Biochemist: A lone tryptophan marks the binding site on SoxY, a thiosulfate oxidation carrier protein from unclassified Gammaproteobacteria.

The target sequence is MQRRTFLGATLAAAECALLAGAGLLKPQRALAAWPAAAFNAETLDAALRALSGGAPISDSDAIVLQAPEQAADGRTVPVDVISKIPGTRSIALLSEKNPFPALSRFELTPAVSPSLSARIKMGGTGRVVALVEADGRYYSTSRRVEVAVGGC

The starting minibinder is DVDVTITVDGNDVTIDIDNDSEDRYTDVIVKITNDDGEASVTIYFFVPPDGDETVTLTFKNLSISKDDLEIEIEIYVQ

Backbone model:
């Protein structure tokens, strides 16, 4: 085991302490960093608008998104993303047919490789989308994945 | 109930989040920073009920020992 243990596995219980320590009844929502509008969005377009703050999103083949054309099990679909866009500072993953399409968002400093390998849950046959932010601009690419048994 | 596992192997960091709730999404924020702060990633996960997500990231330009990383995890369950 190679993680720092002082914060690692214990926060599930400690987040009740965040409720009490801050004197806020909803402390996780009081943390301004959580992008609630994006994650609570129920359509792909709404999630993308929330992540981009309404800015235009350009299609880009400088984002390498790898996903299978067909997935036997939608509960664990492998997805790889590599951004070749200079200045990439965030990557988000979305799945069009999930009840809440936004799955995750990664904010990176330049010393972190702008690439990730993920296993995601897809709600059904549809697009997997990678949204990249670089230098205040937004770029995306998508791949259609057919799901034989959905994760819903 | 949410289980978060973080594994470091060389420059690769793997984050595995398992949401055992049958009916609730879980908000998870993971922040990983090297000891001088130059390499940092903040990850927001929205994990469906009975779901898990696994992500592997690579820290470039760093010979990372596990002792060089600070890891902060914040979990909000509704």
């Amino acid at each position: 085991m190679q993680r720092r243990t002082f914060l690692g596995a214990t926060l599930a219980a400690a987040e009740c302490a965040l409720l009490a320590g801050a004197g806020l009844l909803k402390p996780q929502r009081a943390l301004a960093a959580w992008p609630a509008a994006a994650f609570n969005a129920e359509t792909l377009d709404a999630a993308l608008r929330a992540l981009s703050g309404g800015a235009p999103i350009s299609d880009s083949d400088a984002i390498v998104l790898q996903a299978p054309e067909q997935a036997a099990d939608g509960r664990t679909v492998p997805v790889d993303v590599i951004s070749k866009i200079p200045g990439t500072r965030s990557i988000a993953l979305l799945s069009e047919k999930n009840p809440f399409p936004a799955l995750s968002r990664f904010e990176l400093t330049p010393a972190v490789s702008p690439s990730l390998s993920a296993r995601i849950k897809m709600g059904g046959t549809g697009r997997v989308v990678a949204l990249v932010e670089a230098d205040g601009r937004y770029y995306s690419t998508s791949r259609r994945v057919e799901v034989a048994v959905g994760g819903c | 109930d949410v289980d978060v596992t973080i594994t470091v192997d060389g420059n690769d960091v793997t984050i595995d989040i398992d949401n055992d709730s049958e009916d609730r999404y879980t908000d998870v924020i993971v922040k990983i920073t090297n000891d001088d702060g130059e390499a940092s990633v903040t990850i927001y996960f929205f994990v469906p009920p009975d779901g898990d997500e696994t992500v592997t990231l690579t820290f470039k330009n760093l010979s990372i020992s596990k002792d060089d990383l600070e890891i902060e995890i914040e979990i909000y369950v509704q």

How do they meet?

Structural biologist: Every structure here is computed, and every gain, loss or tie is an estimate rather than a measurement. The binder's fourth strand pairs with the target's backbone between Leu103 and Thr109, and its fifth between Ser113 and Arg119. Binder Tyr44 and Phe46 rest against that tryptophan, Trp34, and target Phe39.

Biochemist: What does Lys66→Leu + Glu70→Asn do to the binder?

Structural biologist: It is expected to enhance affinity, and becomes the baseline. Neither position holds a steady target contact before or after. Binder Ile29 newly meets target Ala32, but that hardly explains why removing these charges helps.

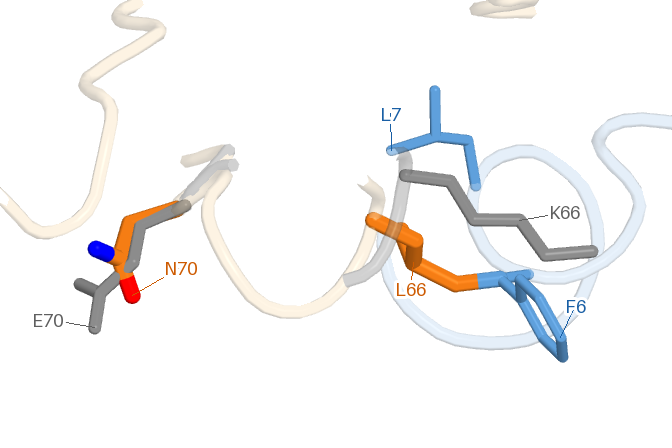
Lys66→Leu + Glu70→Asn near target Phe6 and Leu7, with the old binder overlaid on the new pose, old side chains gray, new ones orange and target residues blue. Dashes in these pictures mark polar contacts in a single prediction; the text follows the consensus of the predictions, so the two can differ.

Biochemist: And Asp52→Ser?

Structural biologist: Predicted binding is unchanged, so the baseline stays. On the fifth strand, aspartate grazes target Arg119, while serine also brushes Ile120 and Lys121. The negative charge seems dispensable.

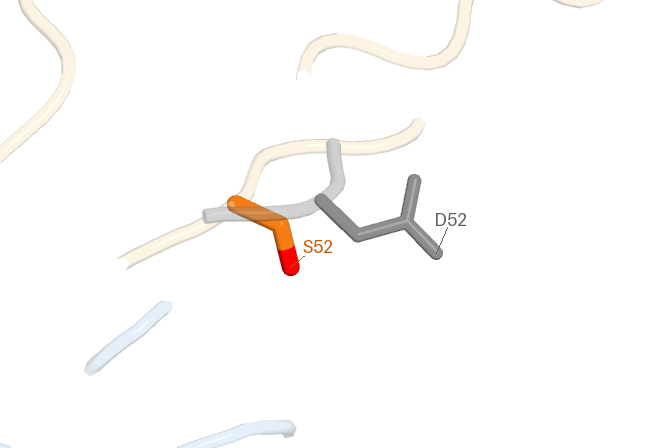
Asp52→Ser, with no target residue close enough to draw.

Biochemist: What about Ile43→Ala?

Structural biologist: The modelled interaction gets stronger, and this substitution carries forward. Both side chains lie against target Phe106, but with alanine the pose shifts and binder Phe45 gains contact with target Ser104 and Phe106. The smaller residue probably lets the fourth strand settle more snugly.

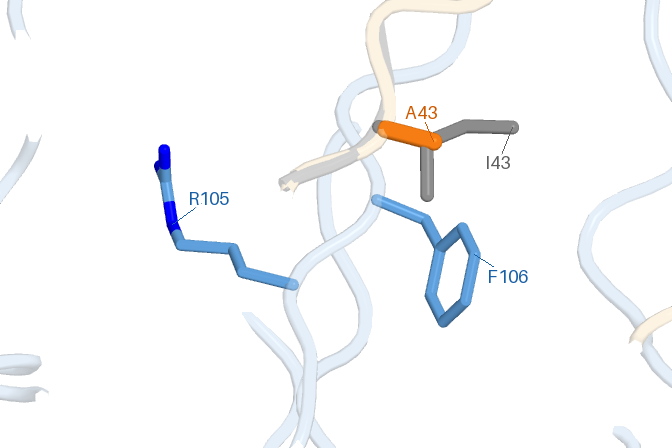
Ile43→Ala beside target Arg105 and Phe106.

Biochemist: Glu38→Ser + Phe45→Tyr + Leu57→Ile?

Structural biologist: That variant is predicted to bind worse and is dropped. Serine keeps the loop's backbone hydrogen bond to target Thr109, tyrosine still meets Ser104 and Phe106, and isoleucine presses on Phe106 and Leu116, which leucine only skims. The pose moves. Tyrosine's hydroxyl or isoleucine's branching might fit awkwardly, but the contacts identify no culprit.

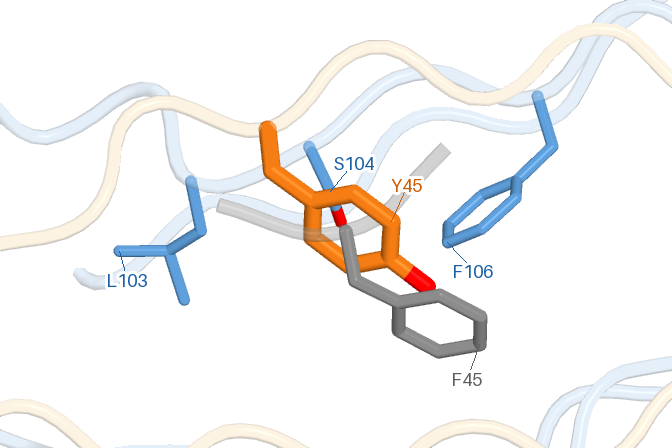
Phe45→Tyr among target Leu103, Ser104 and Phe106.

Biochemist: How does Phe46→Leu + Asp52→Ser + Leu62→Met fare?

Structural biologist: It is predicted to bind better, making it the new baseline. Leu46 keeps phenylalanine's contacts with target Trp34, Phe39 and Phe100, and its backbone bond to Leu103. Ser52 remains peripheral, and loop residue Met62 adds a faint touch on target Ala111. Leucine may suit that aromatic cluster in the shifted pose. Still, only the serine has appeared alone, to no effect, so credit is unresolved.

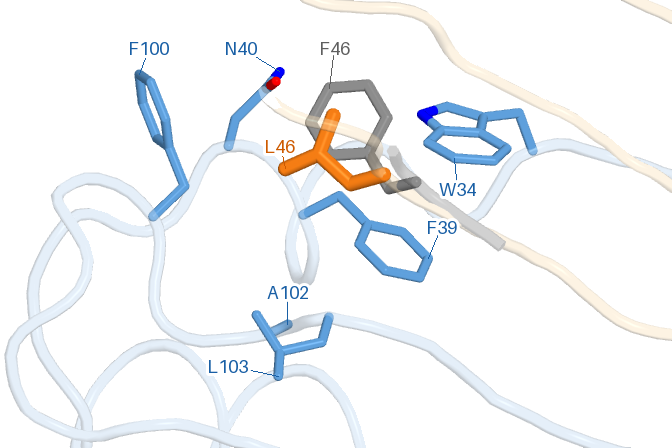
Phe46→Leu facing target Trp34, Phe39 and Phe100.

Biochemist: What happens with Ala43→Lys + Leu46→Phe + Leu66→Lys?

Structural biologist: The modelled interaction gets much weaker, so the baseline stands. Lys43 still meets target Phe106, Phe46 lacks leucine's contact with Trp34, and position 66 stays clear. As the pose changes, binder Ile29 loses target Leu31 and Ala32, and binder Ala39 loses Ala111. I suspect the long, charged lysine in a spot that favors alanine, though the other substitutions also undo parts of earlier gains.

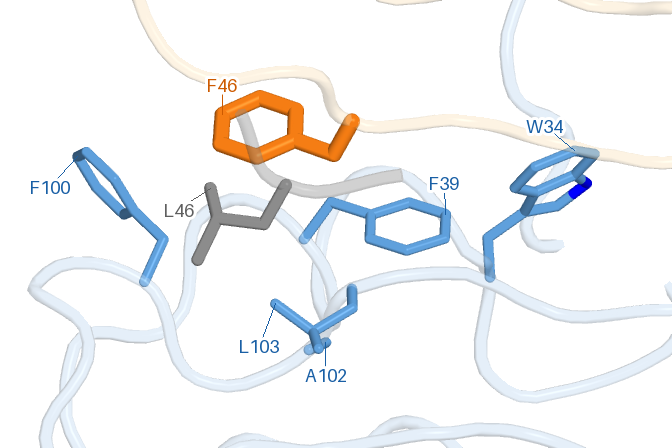
Leu46→Phe facing target Trp34, Phe39 and Phe100.

Biochemist: And Leu57→His?

Structural biologist: Expected affinity holds level, and leucine stays. Histidine turns glancing contacts into packing against target Phe106 and Leu116, and hydrogen-bonds to Ser115's backbone. Binder Val41 also reaches target Val112. The cost of burying a polar ring may cancel those gains.

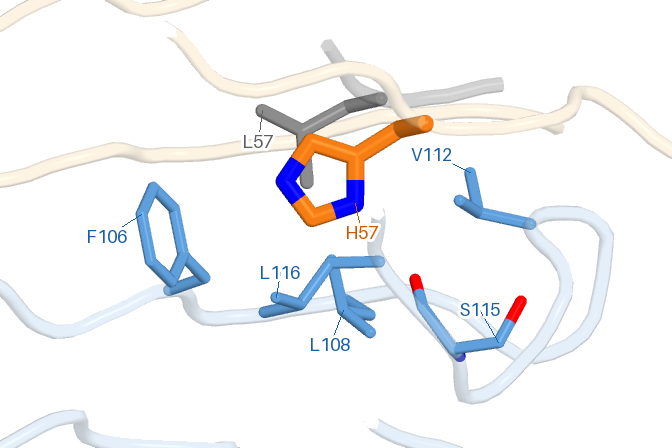
Leu57→His near target Phe106, Ser115 and Leu116.

Biochemist: Ile17→Val + Asp35→Asn + Ser65→Thr?

Structural biologist: The prediction hardly moves, and none is kept. These conservative changes, in the second strand and loops, have no lasting target contact either way, although binder Glu53 now leans on target Leu103.

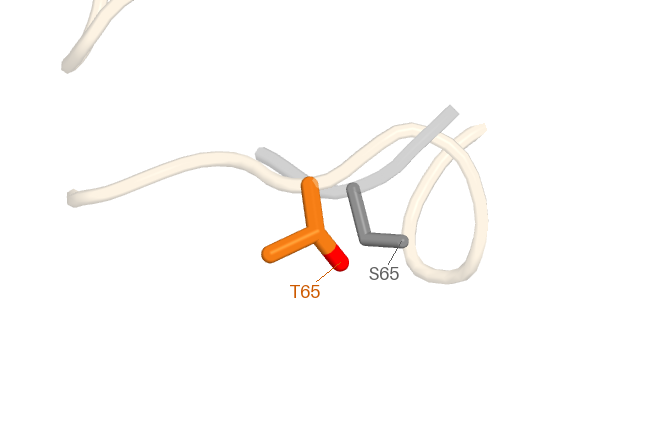
Ser65→Thr, with no target residue within drawing range.

Biochemist: What about Asp1→Ser + Leu57→His?

Structural biologist: It is predicted to bind much like the baseline, which remains. Histidine repeats its packing and backbone bond. Serine, at the binder's tip, brushes target Thr10 where aspartate has no stable partner, apparently too lightly to matter.

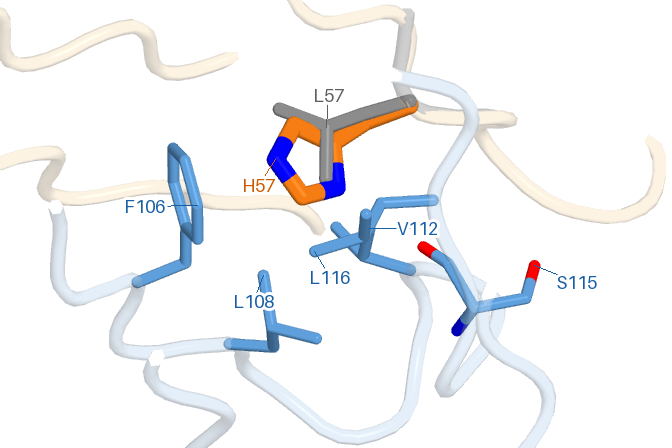
Leu57→His near target Phe106, Ser115 and Leu116, with the old binder overlaid on the new pose.

Biochemist: Glu53→Gln + Asn61→Asp?

Structural biologist: Modelled strength is similar, so neither is adopted. Glutamate skims target Leu103, Ser104 and Arg119, whereas glutamine rests on Leu103 and hydrogen-bonds to its backbone, as an amide donor can. Loop position 61 stays out of contact.

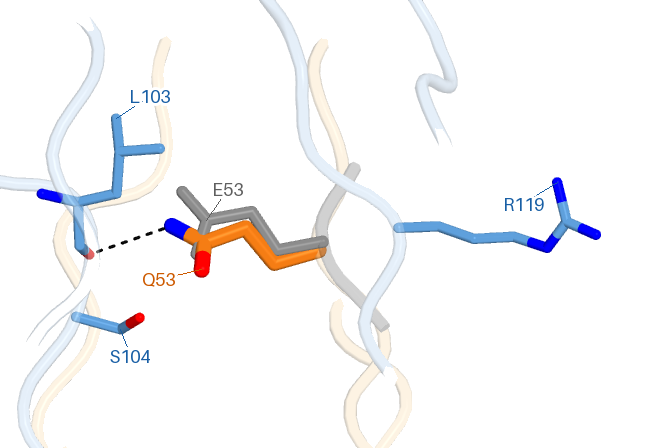
Glu53→Gln near target Leu103, Ser104 and Arg119.

Biochemist: How about Ile17→Val + Tyr76→Glu?

Structural biologist: No change in affinity is expected, and the baseline holds. Position 17 again has no partner. On the sixth strand, tyrosine grazes target Arg29, while glutamate grazes Arg3 and Arg4 in a shifted pose. The charges are complementary, but the contact is tenuous.

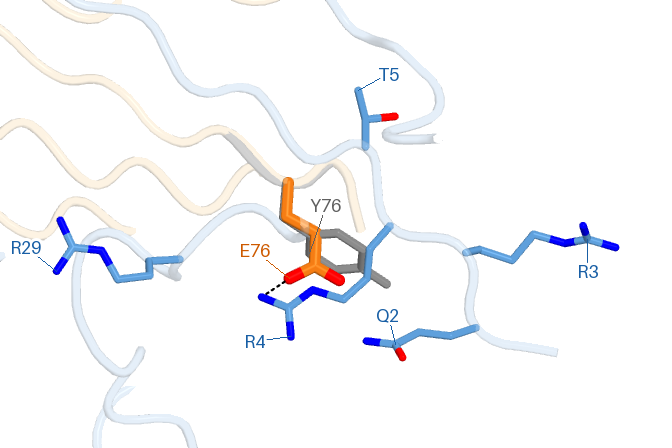
Tyr76→Glu near target Arg3, Arg4 and Arg29.

Biochemist: And Glu53→Gln alone?

Structural biologist: Predicted binding stays level, so glutamate remains. The pose moves and the bond to target Leu103 returns, perhaps merely replacing one to water.

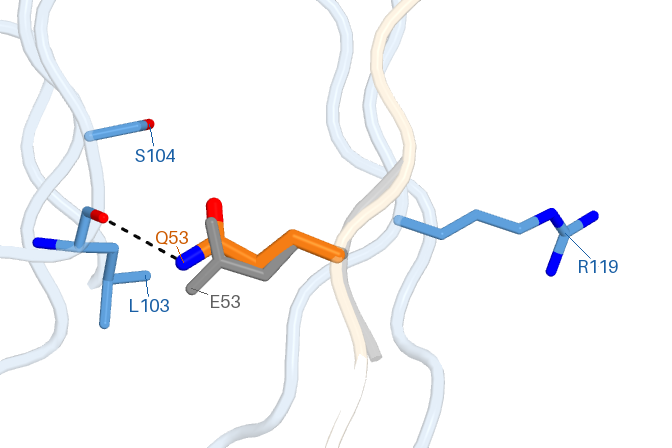
Glu53→Gln beside target Leu103, Ser104 and Arg119.

Biochemist: What does Val55→Ala do?

Structural biologist: It leaves modelled affinity about the same and isn't kept. Alanine retains target Phe106 but gives up valine's contacts with Leu116 and Ala118. The binder resettles, bringing its Val41 and Leu57 against Phe106, which may compensate.

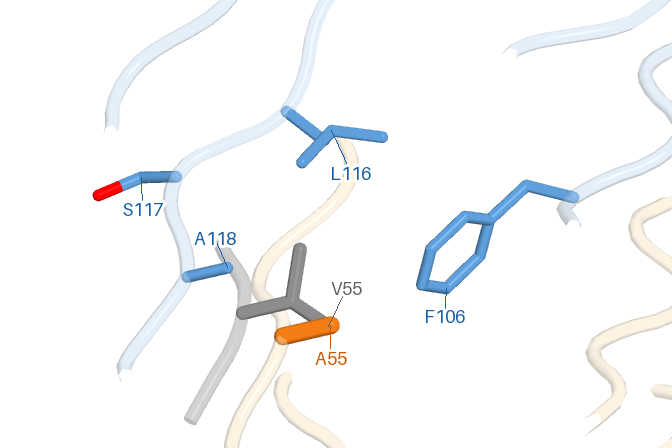
Val55→Ala near target Phe106, Leu116 and Ala118.

Biochemist: Tyr76→Glu by itself?

Structural biologist: The computed result is a tie, and tyrosine stays. Its light touch on target Arg29 disappears, and glutamate finds no steady partner in the altered pose, suggesting this position contributes little.

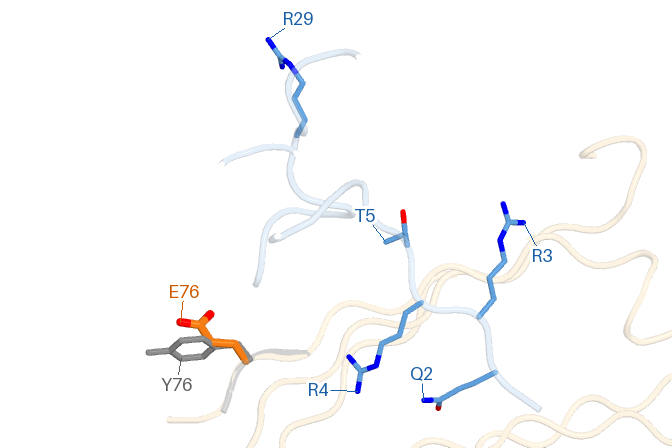
Tyr76→Glu with target Arg3, Arg4 and Arg29.

Biochemist: And Leu57→His + Tyr76→Glu together?

Structural biologist: They are predicted to bind neither better nor worse, leaving the baseline intact. Despite a pose shift, histidine again engages target Phe106, Leu116 and Ser115, while glutamate remains unpartnered.

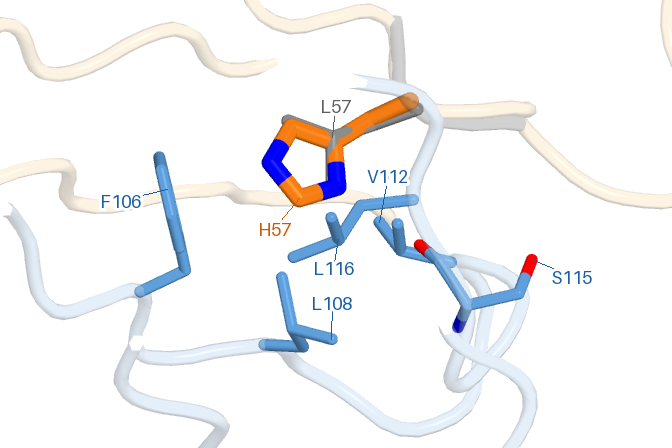
Leu57→His beside target Phe106, Ser115 and Leu116.

Biochemist: What about Glu72→Asn + Glu74→Pro?

Structural biologist: This pair is expected to reduce affinity and is set aside. Both glutamates lie against target Leu31, and Glu74 also meets Arg29. Neither replacement keeps those contacts. The pose shifts, binder Ile29 loses Leu31, and binder Tyr44 loses Ala32, with new contacts to target Arg3, Arg4 and Val112 evidently not compensating. Proline lacks a backbone hydrogen-bond donor and may distort the sixth strand, but its effect isn't isolated.

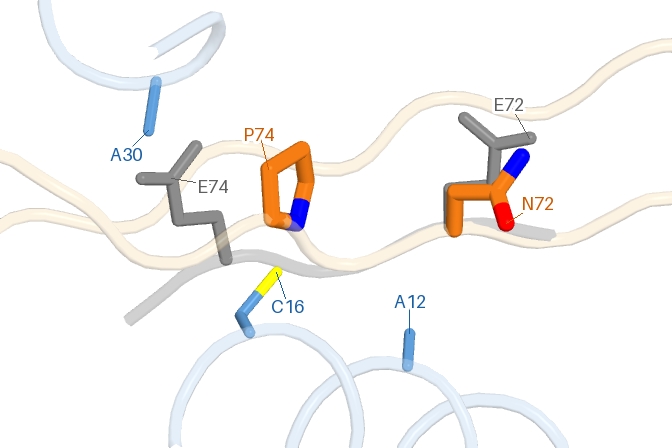
Glu72→Asn + Glu74→Pro near target Ala12, Cys16 and Ala30, with the old binder overlaid on the new pose.

Biochemist: Asn70→Gln?

Structural biologist: Predicted affinity is steady, so asparagine stays. Neither amide holds on to the target, and the extra length seems immaterial.

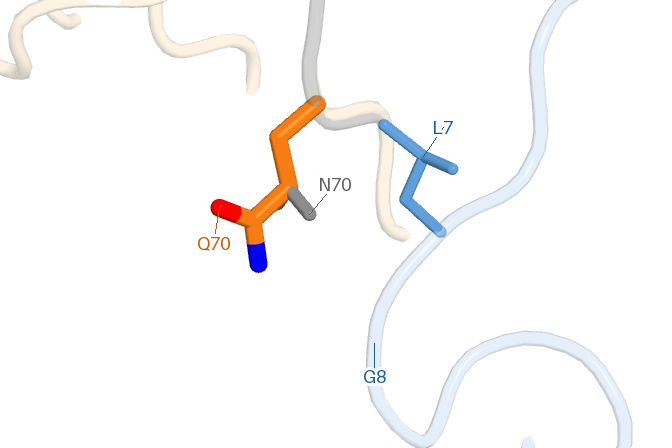
Asn70→Gln near target Leu7 and Gly8, with the old binder overlaid on the new pose.

Biochemist: And Glu74→Ile?

Structural biologist: The modelled interaction is about as strong, and the baseline is retained. Isoleucine trades target Arg29 and Leu31 for Leu18. In the new pose, binder Ile29 and Tyr44 lose Ala32, while binder Val4 gains a backbone bond with target Phe6. Glutamate thus looks replaceable, so losing it probably cannot alone explain the proline variant's decline.

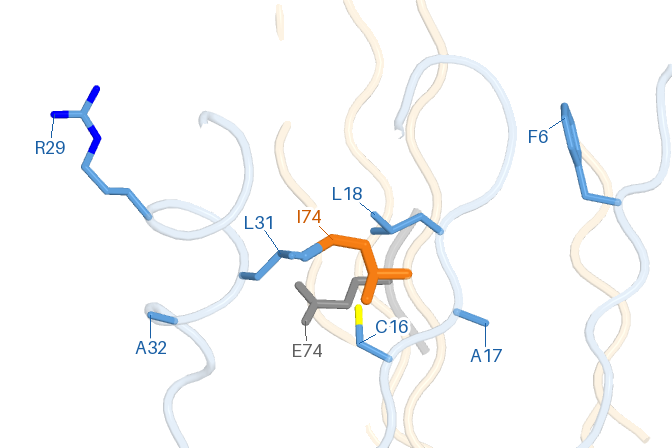
Glu74→Ile near target Leu18, Arg29 and Leu31.

Biochemist: Which design comes out best?

Structural biologist: The one carrying Ile43→Ala + Phe46→Leu + Asp52→Ser + Leu62→Met + Lys66→Leu + Glu70→Asn. It is predicted to bind far better than the start, with a confidently modelled interface.

Its sequence is DVDVTITVDGNDVTIDIDNDSEDRYTDVIVKITNDDGEASVTAYFLVPPDGSETVTLTFKNMSISLDDLNIEIEIYVQ

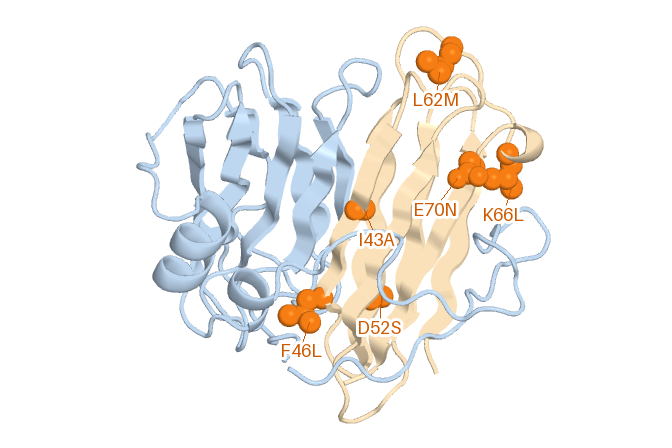
The final complex, with the target pale blue, the binder pale orange and side chains that differ from the start as orange spheres.

Biochemist: So what does this target want from a binder?

Structural biologist: The predictions favor backbone pairing through binder positions 40 to 46 and 54 to 60, backed by hydrophobic side chains. Against target Phe106, they favor a small residue at 43, alongside Phe45. Around target Trp34, Phe39 and Phe100, the best design uses binder Ile29, Tyr44 and Leu46, though leucine's advantage is never isolated.

Positions 55, 57, 74 and 76 tolerate the lone substitutions seen here, and extra hydrogen bonds from 53 or 57 bring no predicted gain. The models argue against bulk at 43. More tentatively, since these come in combinations, they disfavor positive charge there, proline within the sixth strand, and the Ser38, Tyr45 and Ile57 trio.